User: A methionine on a strand, with histidines and other methionines nearby, marks the site on this copper(I)-binding protein from Gracilimonas mengyeensis.

The target is: MIVGLTIGYTFVACSQEEKLPDVMPTLSGPEEWVRPAVKAGTSAAYFNYINELTIADTLLGVESMMAGITQVHESFKDADGMMAMKHKENVRVPAGDTLRFTQGGLHIMLMQLNEDLTEGDSVEVQLQFRQAGTFTKRLPVTSGSQ

The starting 82-residue minibinder is: MKIKDYKFKTKKDKKNAKKVLKAAEKVAKKKGYEMVNMQANRPDEFDANKKSKAYIRDKKHDIWLAIGVIDGKAKVVPPDPQ

This is the structural model for those sequences.
Amino acid sequence: MIVGLTIGYTFVACSQEEKLPDVMPTLSGPEEWVRPAVKAGTSAAYFNYINELTIADTLLGVESMMAGITQVHESFKDADGMMAMKHKENVRVPAGDTLRFTQGGLHIMLMQLNEDLTEGDSVEVQLQFRQAGTFTKRLPVTSGSQ
Amino acid sequence: MKIKDYKFKTKKDKKNAKKVLKAAEKVAKKKGYEMVNMQANRPDEFDANKKSKAYIRDKKHDIWLAIGVIDGKAKVVPPDPQ
């Protein structure tokens, strides 16, 4: 068998049908979510946003009706190795690139929550982009990332 | 944000929340940071050892730390909610 593309390539001949495994990973667990939290407390939103424009864009701000304060934060480790985060007022997203809100990186803090966030609820977050305008993301509340 | 803003299911939950807030207040005073708010582990549960944390902030540089209580001791913990 001629195998030019994948491991163990001694098989499957006449179709150059590449039965490649799906190299785009299927994420296990939630790709997008908001953790459960109590009224007055704090949660965060995690998801991805693709800048489908052919020009760079800038995230100028975030809001949610469920929170008194909504901010983009970035987690980092300082020069002494101390884990911290800081408010990011603007986030640039190159053309065709993905803005990733992930644990340990950028995330959207939802603070002074107006009510409990319970598994099965949904939360909407508005993202204000310089070029694309306002984008609304609806996210499930789930504890699946524990 | 204050302890009275929460409804506790049990006295244990209230006691655990007070531990986290007190630990964070001590660290904030030492560093000259302000208290901001608190993340509970779950809507109806406060467990000092299960990722409940309180946020403190350096107002001058807008740098945030999360303080949890691990094995009875105040620790700087990962700041993003989990």

How do they meet?

Reply: That methionine is target M85, and binder W64 lies against it, pairing backbones. The binder's tail reaches target R35 and H107. Every structure and outcome here comes from prediction rather than measurement.

User: In the first round, is the binder mutation D80->L likely to harm binding?

Reply: Yes, it is predicted to be harmful. The tail aspartate touches target Q103 and H107 and hydrogen-bonds to G104's backbone. Leucine reaches target M85 but cannot make that bond, and neighbouring binder P81 loses contacts. The start remains the working design.

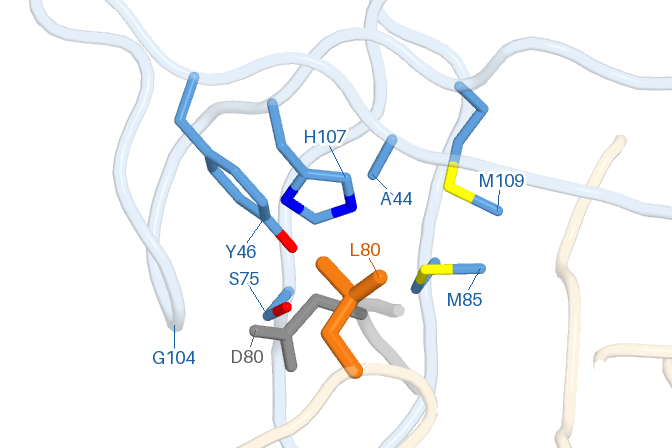
D80->L near target M85, G104 and H107, with the old side chain gray, the new orange and target residues blue. Throughout, dashed lines are the polar contacts of just the one model drawn; the text counts only contacts that most of the models share.

User: Does Y55->K improve on the working design?

Reply: No, predicted binding is on a par. The strand 2 tyrosine covers target T42, M85 and M109, while lysine only grazes M85. The pose shifts and binder K31 gains salt bridges to target D78 and D80, perhaps compensating. Tyrosine stays.

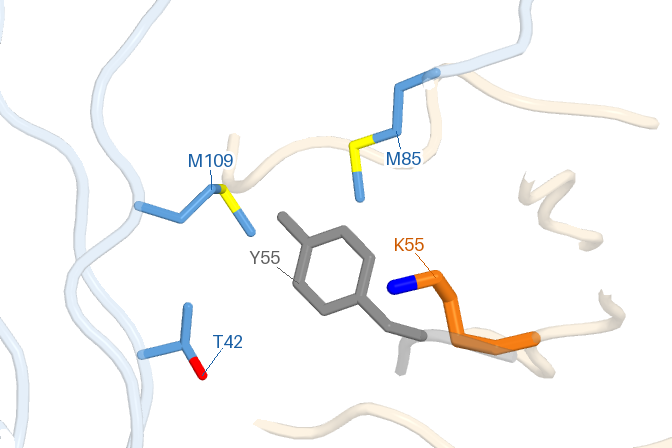
Y55->K beside target T42, M85 and M109.

User: Do M1->D, K31->E and P43->E together reduce binding?

Reply: No, modelled binding holds. These loop and helix positions at most brush the target, and none of the new acids makes steady contact. They are not kept.

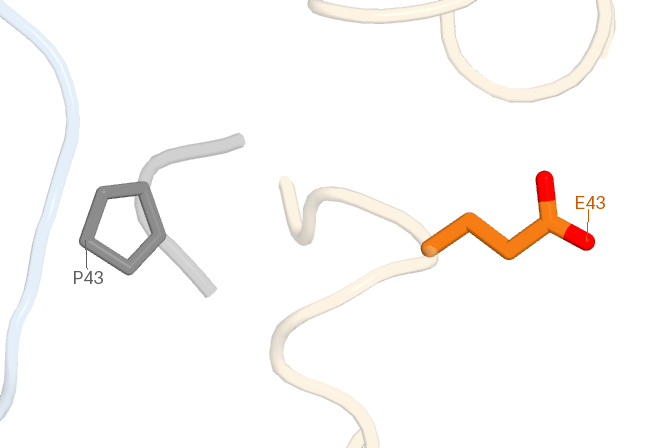
P43->E, with the old binder laid onto the new pose and no target residue close enough to draw.

User: With D5->E, D62->P and P81->K, is the binder stronger or weaker?

Reply: Far weaker in prediction, with no reliable pose. Both aspartates only skim the target, whereas binder P81 nestles against target R35, S43, A44 and M109. Lysine might repel R35, and proline might disrupt binder strand 3, but neither is tested alone.

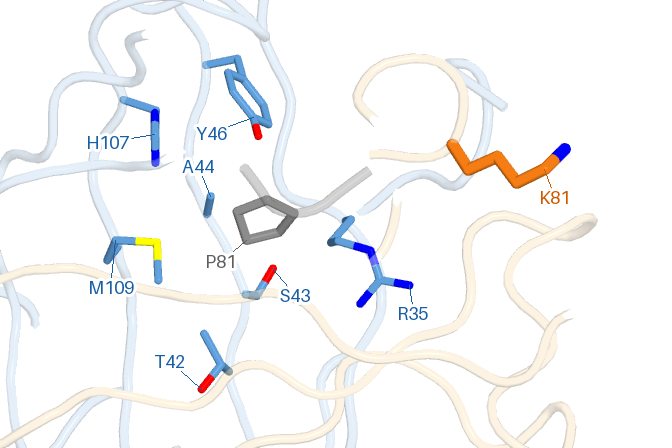
P81->K laid onto the earlier pose, near target R35, A44 and M109.

User: Does Y55->W push affinity up or down?

Reply: Down, as computed. Tryptophan keeps target M85 and M109 but loses T42, which also stops pairing backbones with binder M38. The larger ring may fit this spot less well.

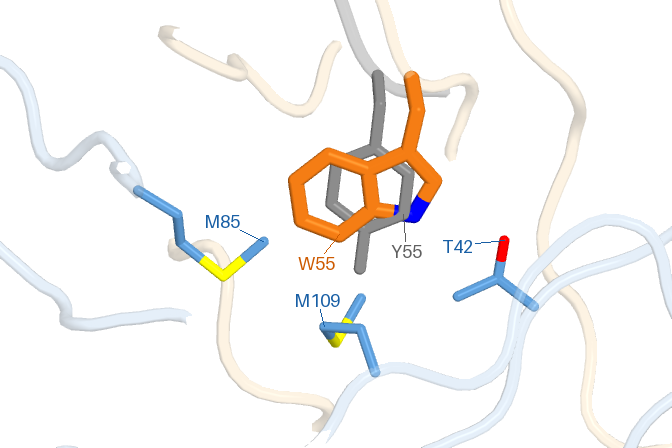
Y55->W against target T42, M85 and M109.

User: Is R42->Y likely to be harmful?

Reply: No, it is predicted to be neutral. The loop arginine grazes target V38. Tyrosine rests on it more fully, but binder P79 loses target M83. Arginine stays.

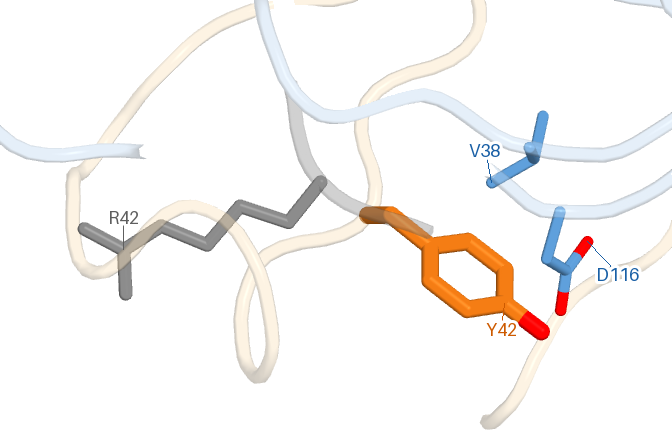
R42->Y near target V38 and D116.

User: Do Y6->F and V76->R improve binding?

Reply: Yes, predicted binding improves, and both enter the working design. Loop phenylalanine keeps target V38 and G41 and adds A40. On strand 4, arginine retains valine's contact with target M82, adding a salt bridge to D78 and a hydrogen bond to M83's backbone. Its long stem and charged tip plausibly suit that mixed surface, though the credit is shared.

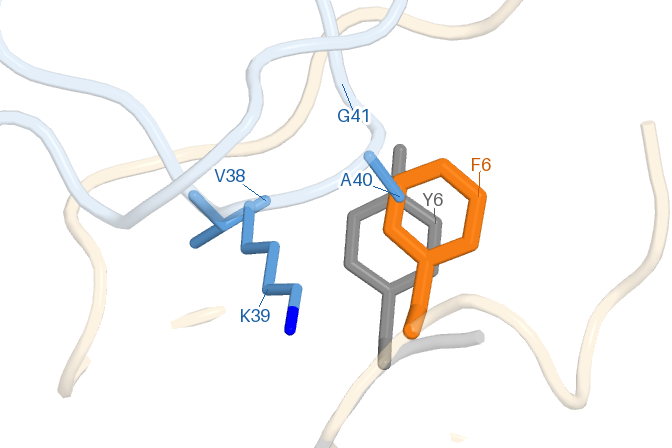
Y6->F beside target V38, A40 and G41.

User: Do Y55->Q and D62->G reduce binding?

Reply: Yes, they are expected to. Glycine gains backbone pairing with target H87, but glutamine hardly reaches M85, which tyrosine covered. The pose shifts and binder F6 loses its contacts. Either mutation could be responsible.

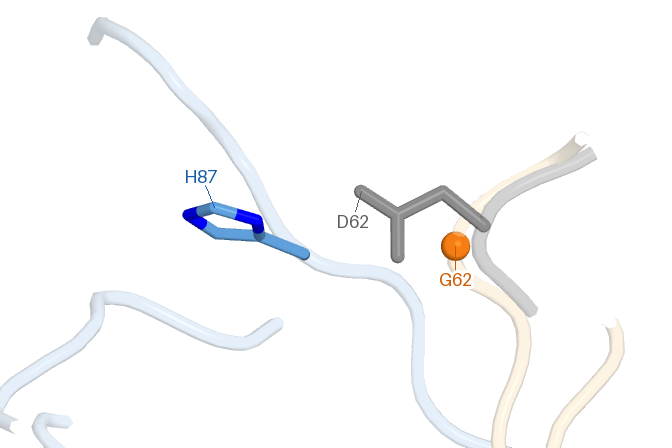
D62->G beside target H87.

User: Is the variant with N37->T, A40->P and D80->L stronger or weaker?

Reply: Stronger, by prediction, so all three are carried forward. On strand 1, threonine trades a hydrogen bond to target T42 for contact with M111. Loop proline gives up a backbone bond to target R35 and settles against V38 and G41. Leucine leaves target Q103 and G104 for A44, M85, H107 and M109, a largely nonpolar patch. It scored worse alone, so its value apparently depends on the surrounding mutations.

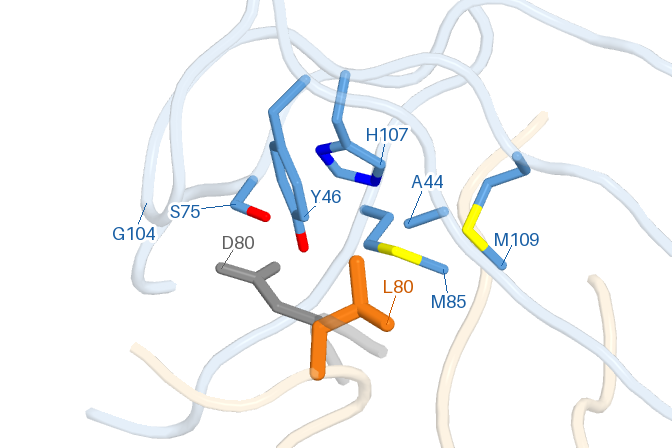
D80->L among target A44, M85, H107 and M109.

User: Do D44->K and E45->R move affinity up or down?

Reply: Neither direction, the model suggests. Binder E45's hydrogen bond to target S143 goes, and neither new loop residue makes steady contact. That bond seems dispensable, and the working design stands.

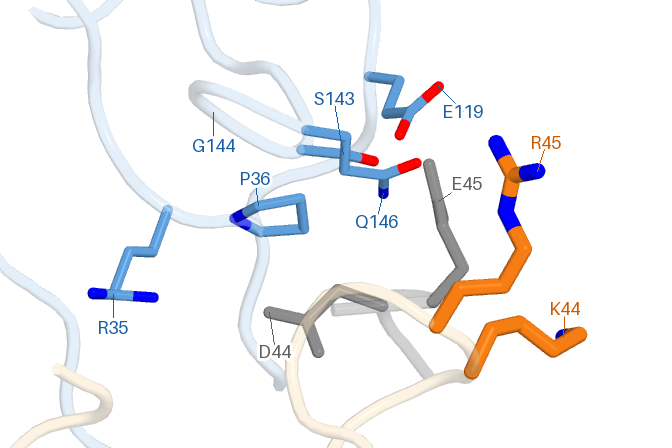
D44->K and E45->R near target R35, E119 and S143.

User: Is P81->D likely to harm binding?

Reply: No, it is predicted to help. By now this tail proline rests only on target R35. Aspartate keeps that contact and adds a salt bridge, so charge pairing is the likely reason. It joins the working design.

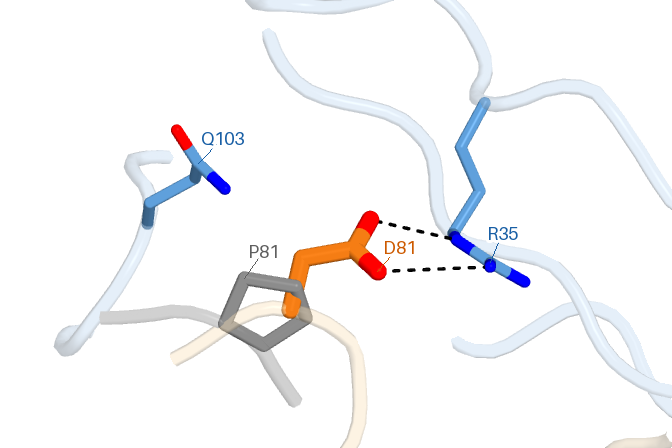
P81->D near target R35 and Q103.

User: Do W64->M and L80->W improve binding?

Reply: No, computed binding declines sharply. On strand 3, methionine keeps the backbone pairing with target M85 but swaps M111 for M109. The tail tryptophan exchanges target H107 for R35. Both remain hydrophobic, suggesting that shape matters, although their effects cannot be separated.

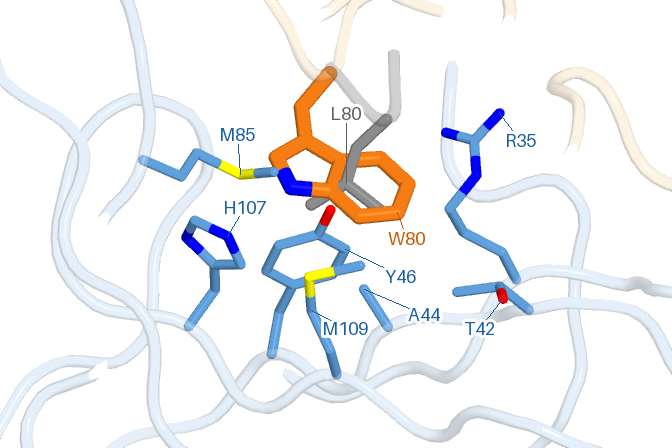
L80->W among target R35, A44, H107 and M109.

User: Do F6->Y, M38->L and L80->N reduce binding?

Reply: Yes, the prediction is lower. Tyrosine hydrogen-bonds to target A40's backbone, and the strand 1 leucine pairs backbones with target T42. Asparagine bonds to target H107 but abandons A44 and M109. That lost nonpolar contact may outweigh the new bonds.

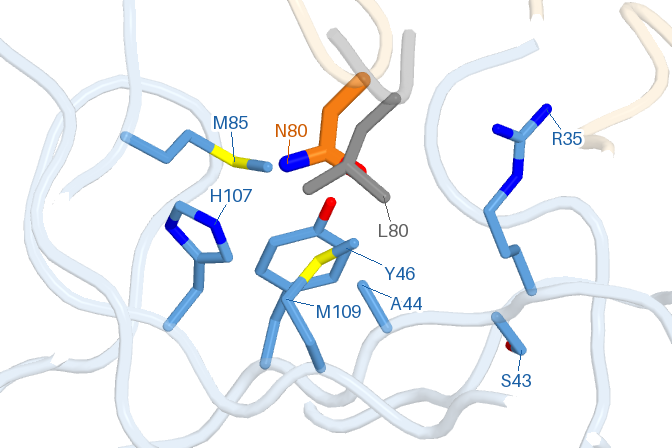
L80->N near target A44, H107 and M109.

User: With R42->E, D44->R and W64->L, stronger or weaker?

Reply: Much weaker, as modelled. Glutamate leaves target R35 and P36, while the new arginine forms a salt bridge with target D116. Leucine loses tryptophan's hold on target H73, M85 and M111, and the pose shifts. Both variants lacking W64 fare badly, which points to that ring without isolating it.

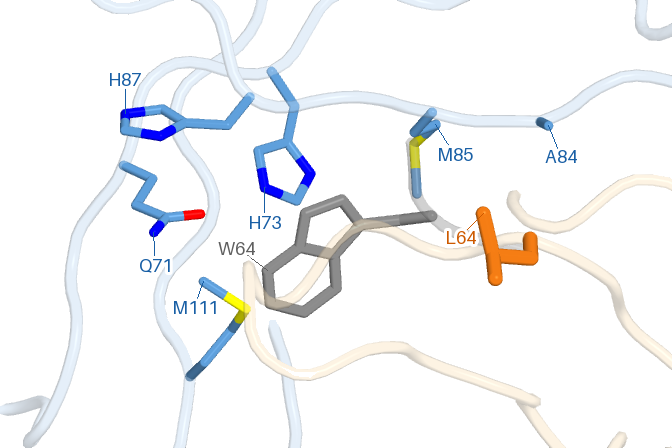
W64->L near target H73, M85 and M111.

User: Does P79->A push affinity up or down?

Reply: Down, in prediction. The tail proline lies against target M83 and M85. Alanine touches A84 and M85 and pairs backbones with M83, but binder R76 loses its bond there. The contacts don't clearly explain the drop; proline's rigidity may matter.

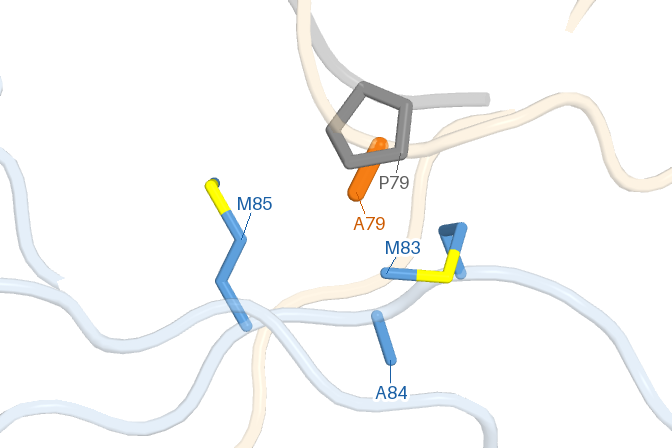
P79->A beside target M83, A84 and M85.

User: Are D5->W and Q82->Y likely to be harmful?

Reply: Yes, predicted binding falls. Loop position 5 only skims target K39 and A40 either way. The terminal tyrosine stays against target G104, replacing glutamine's hydrogen bond to S75 with one to G104's backbone. So small a change leaves the cause unclear.

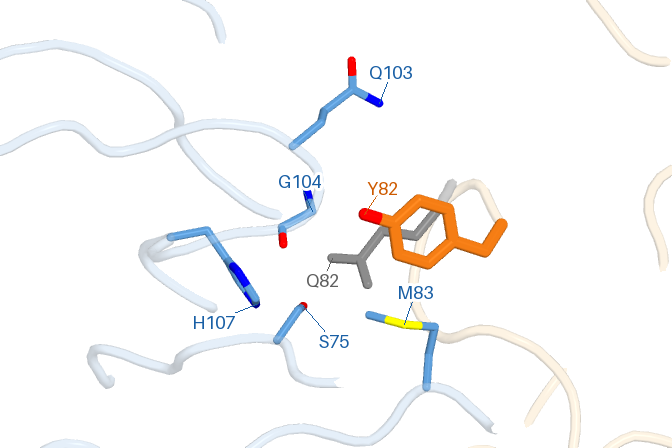
Q82->Y near target S75 and G104.

User: Do R42->K, Y55->L and D81->N improve binding?

Reply: No, it is computed to decline. Lysine loses target R35 and P36, and leucine only brushes T42 and M85. Neutral asparagine keeps a backbone hydrogen bond to target R35 but no salt bridge. Any of these losses could contribute.

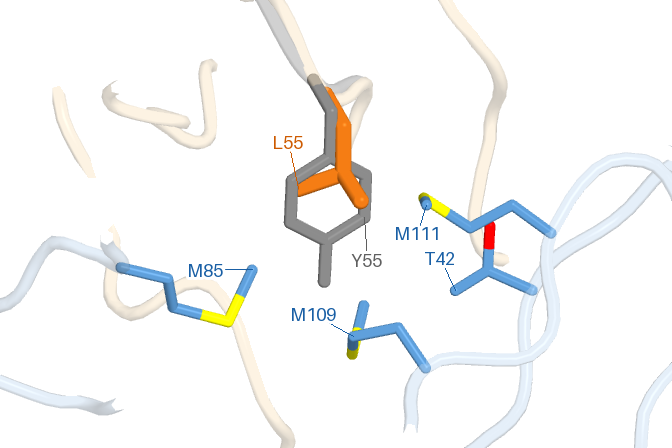
Y55->L near target T42, M85, M109 and M111.

User: Which design is best overall?

Reply: The working design from round 11, carrying Y6->F, N37->T, A40->P, V76->R, D80->L and P81->D. It is predicted to bind far better than the start, with a confidently modelled interface.

Its sequence is: MKIKDFKFKTKKDKKNAKKVLKAAEKVAKKKGYEMVTMQPNRPDEFDANKKSKAYIRDKKHDIWLAIGVIDGKAKRVPPLDQ

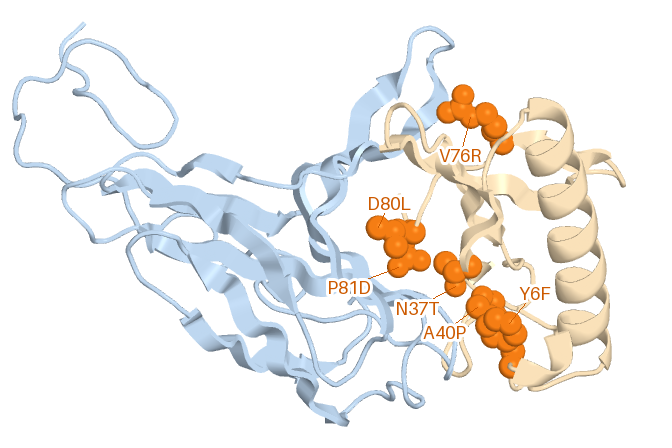
The final complex, with the target pale blue, the binder pale orange and side chains that differ from the start as orange spheres.

User: What does this target want from a binder?

Reply: The predictions favor covering its methionines, with complementary charges alongside. Binder W64 spans target H73, M85 and M111, Y55 covers T42 and M85, and P79 rests on M83 and M85. An acid at binder position 81 pairs with target R35. Arginine at 76, reaching target D78, is favored together with F6. Leucine at 80 suits target A44, H107 and M109 in the design that also carries T37 and P40.

They disfavor tryptophan at 55 and alanine at 79 and, less certainly because these mutations come in groups, replacing W64, putting tryptophan or asparagine at 80, proline at 62 or lysine at 81. Changing peripheral charges alone brings no predicted gain.